Mutating a nanobody against a DUF968 domain-containing protein

The target, a DUF968 domain-containing protein: MKAKAVSKHMQRVAALPCCLCGAMPVELHHIREGQGASQRAGDMLVIPLCPACHRGPKGVHGDKTMLRIRKASEMDLLNETLTKVFA

The starting nanobody: QVQLVESGGGLVQAGGSLRLSCAASGRTDDILETGWFRQAPGKEREFVAAIDFVKDRTYYADSVKGRFTISRDNAKNTVYLQMNSLKPEDTAVYYCAATEDLYTGDYRPSFFDYWGQGTQVTVSS

Co-folded model of the target and the binder:
């Protein structure tokens, strides 16, 4: 079961453009980097990605070419996403 | 760690109904969608239904729309598939699947991180 605050956060992120290419609409991707660290509030670690950047051949679930082109880690994109949510 | 356990399968006459359950345990707070797939002998696993936990949107394969309903009980960490007006072509092993991501349709097995062992549904004529 998801807490109300987590659900609201997910909805806010889902309203942002793709953090890799700026396209709309987006899907949500839970960060895979840093998952081995202690995660006490971890449900909120999502970034917005269009279908192509999320599940396409060059996307985060594919060969990750879009991350390399952007020269960004998933953690960098999370930081950008959180900056936009709380701006 | 997420474990999914399906139940409720069995043998039923055409036109009958069954309700499948998918009980989730472990680190379930990270799950954003749960769905059902099915696989008949000699066929590839195909999408049946999904529910997203962010917007409570439901999605159905065309072959089951109007007959099947996916729902959830948050208190029990359980997702249900109510199957009505069953046909022999609904005969398959039904698998529950869950993902930590949110998708917007065109569900494929590769989108899902966790899978149950499956439950057999057999619809006799």
């Amino acid at each position: 079961m998801k807490a109300k605050a987590v659900s609201k956060h997910m909805q806010r992120v889902a309203a942002l453009p793709c953090c890799l290419c700026g396209a709309m609409p987006v899907e949500l991707h839970h960060i895979r980097e840093g998952q081995g660290a202690s995660q006490r509030a971890g449900d909120m670690l999502v970034i917005p990605l269009c279908p192509a950047c999320h599940r396409g051949p060059k996307g985060v679930h594919g060969d990750k070419t879009m991350l390399r082109i952007r020269k960004a880690s998933e953690m960098d994109l999370l930081n950008e996403t959180l900056t936009k949510v709380f701006a | 760690q997420v474990q999914l356990v399906e139940s409720g399968g069995g043998l039923v006459q055409a036109g009958g109904s069954l309700r499948l359950s998918c009980a989730a345990s472990g680190r379930t707070d990270d799950i954003l969608e749960t769905g059902w797939f099915r696989q008949a002998p000699g066929k590839e696993r195909e999408f049946v239904a999904a529910i997203d936990f962010v917007k409570d949107r439901t999605y159905y394969a065309d072959s089951v729309k109007g007959r099947f309903t996916i729902s959830r009980d948050n208190a029990k960490n359980t997702v249900y598939l109510q199957m009505n007006s069953l046909k022999p072509e609904d005969t398959a092993v039904y698998y529950c699947a869950a993902t930590e991501d949110l998708y917007t349709g065109d569900y494929r097995p590769s989108f899902f991180d966790y899978w149950g062992q499956g439950t057999q549904v057999t619809v006799s004529s």

The site centres on a target strand running from Glu27 to His30, with Arg32, His54, Arg55 and His61 nearby. The nanobody's CDR3 loop lies along this strand, while CDR1 and CDR2 reach the target's Lys2 and a helix carrying Met10, Gln11 and Ala14. Numbering is sequential along each chain and follows no antibody scheme.

All structures and binding effects described here are computed, and none has been measured. Each mutant is made from, and compared with, the parent sequence, meaning the best design so far.

The first mutant combines D29W, L32R and G105Y and ranks far lower, with no reliable placement on the target. Binder Leu32 had rested against target Lys2, Met10 and His30, where a positively charged arginine is plausibly unwelcome, although the two new aromatic rings could also be responsible.

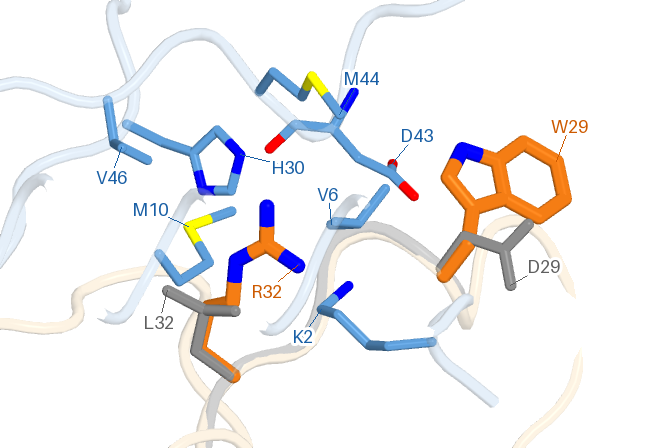
L32R and D29W, overlaid on the parent's pose, with old side chains gray, new ones orange and target residues, including Lys2, Met10 and His30, blue. Throughout, dashed lines are the polar contacts of just the one model drawn; a bond that most other predictions lack is treated as absent in the text.

E100D, L102I and T104K bring a large predicted loss, and the binding mode becomes uncertain. The shorter aspartate may fail to reach target Arg32, the salt-bridge partner of binder Glu100. Isoleucine branches close to the backbone and might disturb the main-chain hydrogen bond between position 102 and target Leu28.

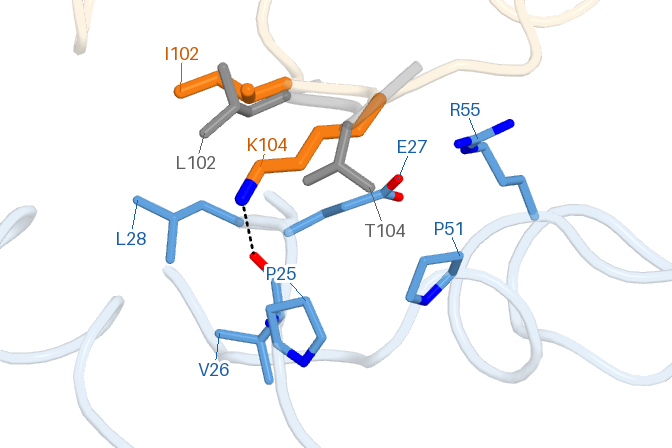
T104K and L102I beside target Pro25, Glu27, Leu28 and Pro51.

With D29L, L32N and D101S, the nanobody underperforms badly in silico and finds no convincing pose. In the parent sequence, Asp101 hydrogen-bonds to target His29, His54, His61 and the backbone of His30, and forms a salt bridge with Arg32. A small, neutral serine could hardly sustain that network, and asparagine also gives up a hydrophobic side chain at position 32.

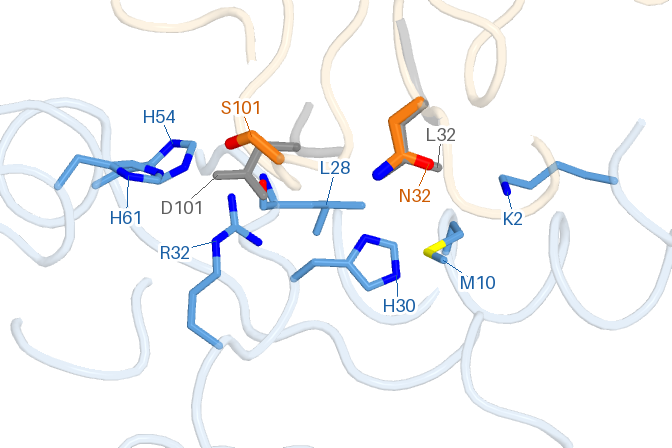
D101S and L32N, overlaid on the parent's pose, with target Met10, His30, Arg32 and His54.

The mutant carrying D101E, L102M and G105D ranks far lower, again without a dependable pose. Glutamate keeps the charge of binder Asp101 but carries it one carbon farther out, which may misalign it with the target histidines.

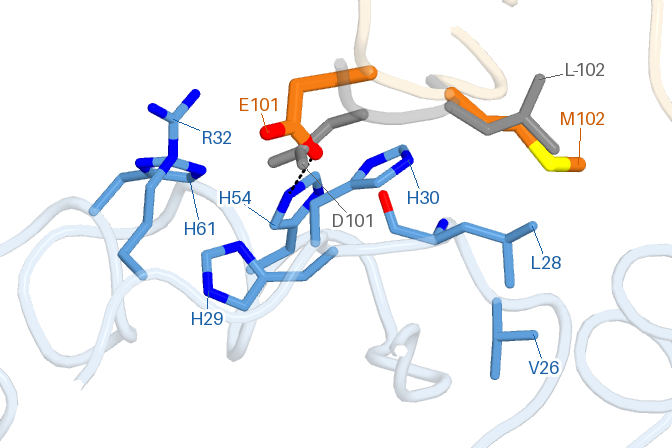
D101E and L102M among target Leu28, His29, Arg32, His54 and His61.

Pairing G105H with F111W gives a predicted loss, even though both side chains add contacts. Binder His105 meets target Pro51 and hydrogen-bonds to Arg55, while Trp111 extends to target His61. Elsewhere some hydrogen bonds appear, but binder Leu32 leaves target His30 and Glu100 loses its salt bridge to target Arg32. The added bulk may shift the interface at a net cost.

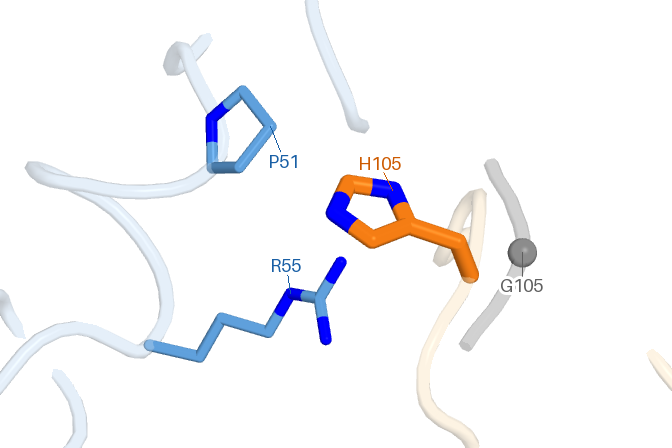
G105H next to target Pro51 and Arg55.

V54Y with L102R underperforms heavily in silico, and the complex cannot be modelled with confidence. Binder Val54 had fitted against target Met10 and Gln11, and Leu102 against target Leu28. Tyrosine may be too large for the first spot, and arginine too polar for the second.

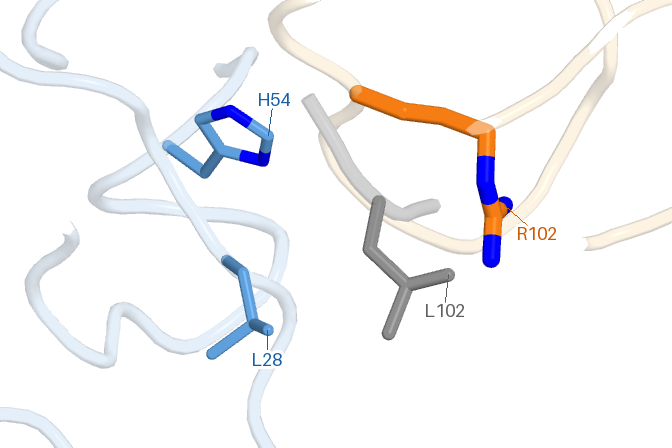
L102R, overlaid on the parent's pose, near target Leu28 and His54.

Together, D30S, I31L and D101N rank far lower, leaving no trustworthy pose. Removing binder Asp30 should ease repulsion from target Asp43, and Ile31 only grazed the target, so suspicion falls on D101N. Asparagine keeps aspartate's shape but lacks the charge that pairs with target Arg32.

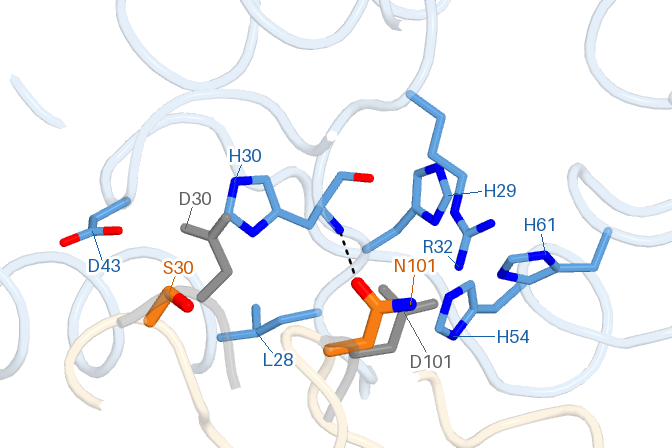
D101N and D30S with target His29, Arg32, Asp43 and His54.

A large predicted loss follows D101E and Y103L, and the nanobody's position is again unresolved. Besides lengthening residue 101, this mutant removes the ring of binder Tyr103, which lay against target Glu27, His54 and Arg55. Either change could account for the result.

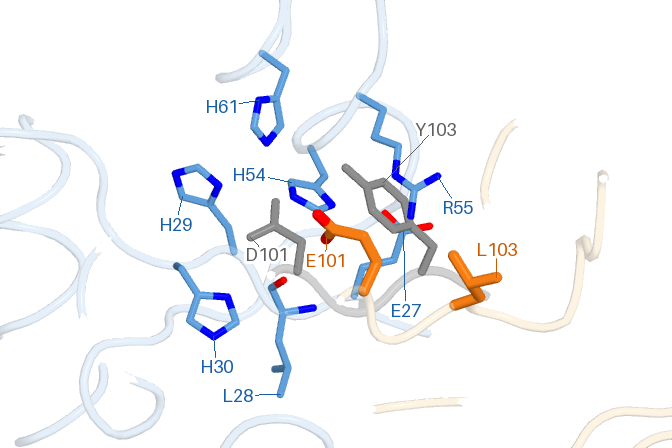
D101E and Y103L facing target Glu27, His29, His54 and Arg55.

T99S alone outperforms the parent sequence in silico and is carried forward. Neither threonine nor serine at this CDR3 position touches the target consistently, so the contacts do not explain the gain.

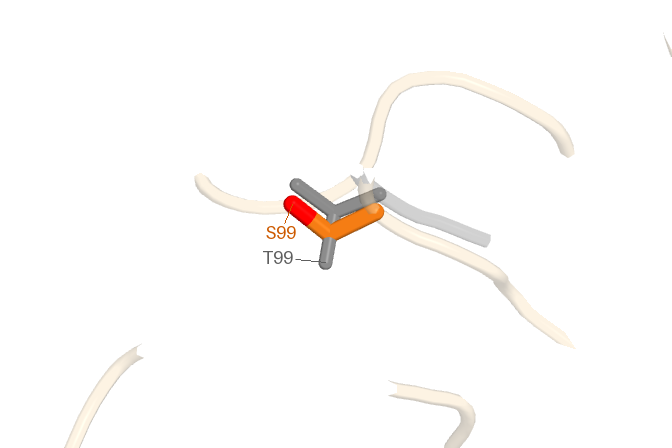
T99S, with no target residue close enough to be drawn.

D30S, K55F and T104I yield a predicted gain, and all three join the parent sequence. Binder Ser30 removes a negative charge near target Asp43. In CDR2, Phe55 settles against target Gln11 and Ala14, where lysine made only glancing contact. Ile104 gives up threonine's side-chain hydrogen bond to target Glu27, keeps the backbone one, and adds contact with target Pro25 and Pro51. Covering these nonpolar surfaces probably helps, but no single mutation can be credited.

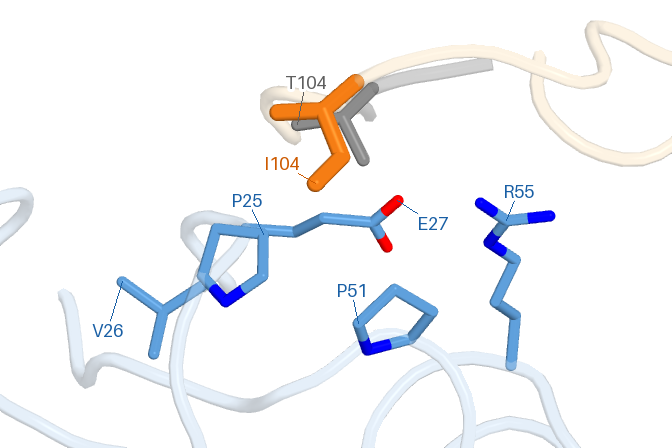
T104I beside target Pro25, Glu27 and Pro51.

F55S with D106E ranks far below this new parent sequence. Binder Ser55 loses the ring's contact with target Gln11 and Ala14, whereas residue 106 merely brushes target Arg55 before and after. That points to Phe55 as the more important residue.

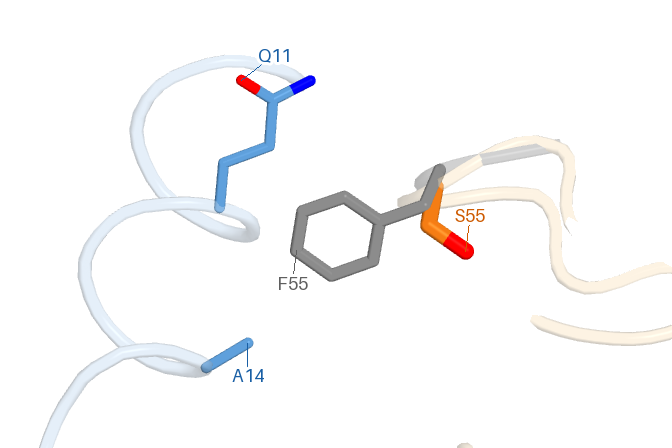
F55S opposite target Gln11 and Ala14.

The combination of R27L, L32W and Y103T produces a large predicted loss. Binder Trp32 keeps target Met10 but trades Leu28 and His30 for Lys2, Val6 and Asp43, perhaps because it is too big for leucine's place. Thr103 no longer reaches target His54. Position 27 has no lasting contact in either form.

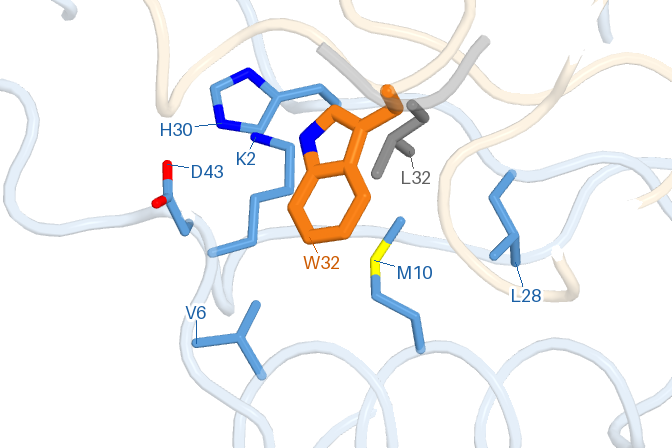
L32W among target Lys2, Val6, Met10, Leu28, His30 and Asp43.

I31L and E100T leave the ranking about level and are not kept. Binder residue 31 loses a backbone hydrogen bond to target Lys2. Thr100 retains the backbone bond to target His30 and replaces the salt bridge to Arg32 with a hydrogen bond, suggesting that charge at position 100 is dispensable.

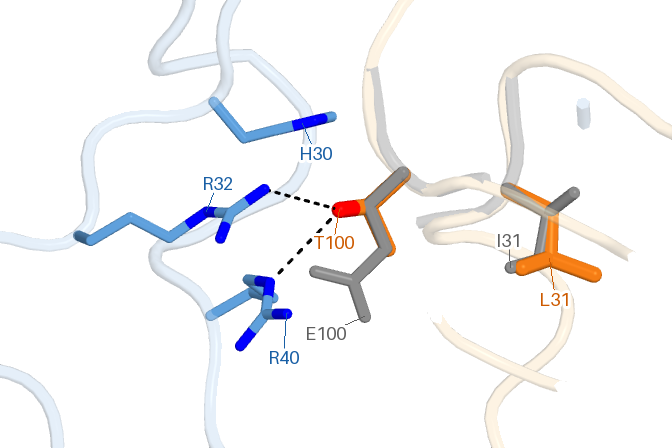
E100T and I31L with target His30, Arg32 and Arg40.

D113G makes essentially no predicted difference, so the parent sequence stands. Binder Asp113 only skims target Arg32 in this parent, so there was probably little to lose.

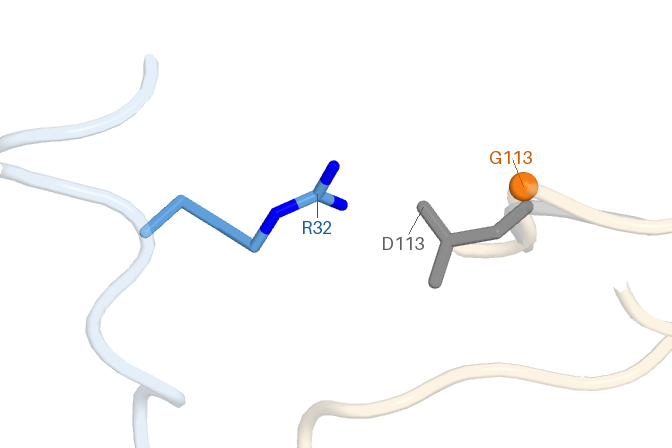
D113G near target Arg32.

L102M with Y107F ranks higher, and both mutations are retained. Binder Met102 preserves the backbone pairing and packing with target Leu28 and adds contact with Glu27, although binder Glu100 loses its salt bridge. Phe107 makes no steady contact, but an indirect contribution remains possible. The earlier loss involving L102M therefore more likely came from its companions, D101E or G105D.

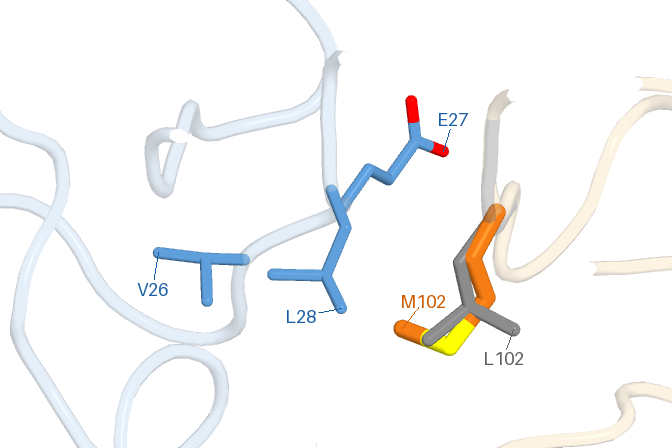
L102M along target Val26, Glu27 and Leu28.

D101E, M102L and G105L underperform by a wide margin in silico. Binder Glu101 keeps the salt bridge to target Arg32 but loses every hydrogen bond to the histidines, suggesting that charge alone is insufficient. Leu102 gives up target Glu27, and binder Leu32 and Asp113 also lose contacts. New ones, including Leu105 against target Pro51, evidently do not compensate.

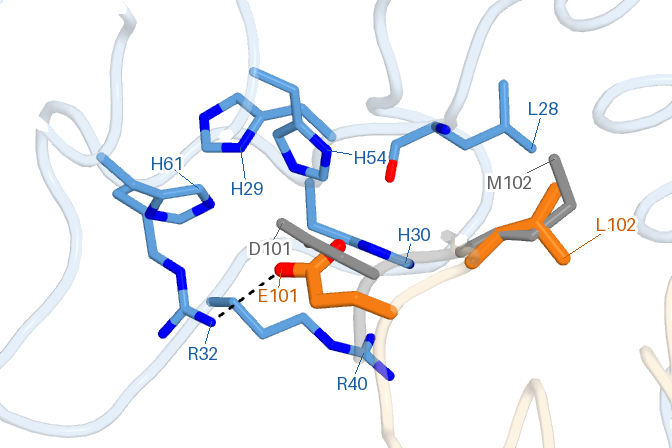
D101E and M102L with target Leu28, His29, Arg32, His54 and His61.

The best design overall carries D30S, K55F, T99S, L102M, T104I and Y107F. It ranks far higher than the starting nanobody, and its interface is predicted with confidence.

Its sequence: QVQLVESGGGLVQAGGSLRLSCAASGRTDSILETGWFRQAPGKEREFVAAIDFVFDRTYYADSVKGRFTISRDNAKNTVYLQMNSLKPEDTAVYYCAASEDMYIGDFRPSFFDYWGQGTQVTVSS

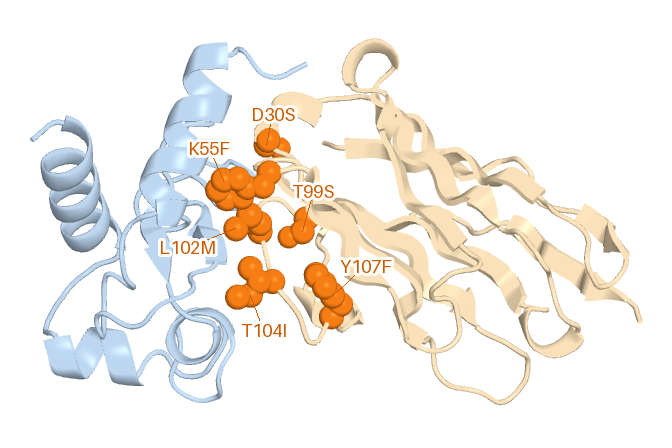
The final complex, with the target pale blue, the binder pale orange and the mutated side chains as orange spheres.

Against this target, the predictions favor a CDR3 anchored by Asp101, whose length and charge appear to suit target His29, His54, His61 and Arg32. Every mutant replacing it ranks far lower, though each also carries other mutations. Around it, they favor backbone hydrogen bonds from binder positions 100, 102 and 104 to the target strand, with methionine or leucine at 102, tyrosine at 103 and isoleucine at 104. Serine is preferred to threonine at 99, while the charges at 100 and 113 seem negotiable.

Toward the target helix, the predictions favor modest hydrophobic residues at binder positions 32 and 54 and phenylalanine at 55, along with a neutral residue at 30, near target Asp43. With the caution that these were tested in combinations, the changes to avoid are any replacement of Asp101, polar or bulky residues at 32, tyrosine at 54, arginine at 102, smaller side chains at 55 or 103, and larger ones in place of Gly105.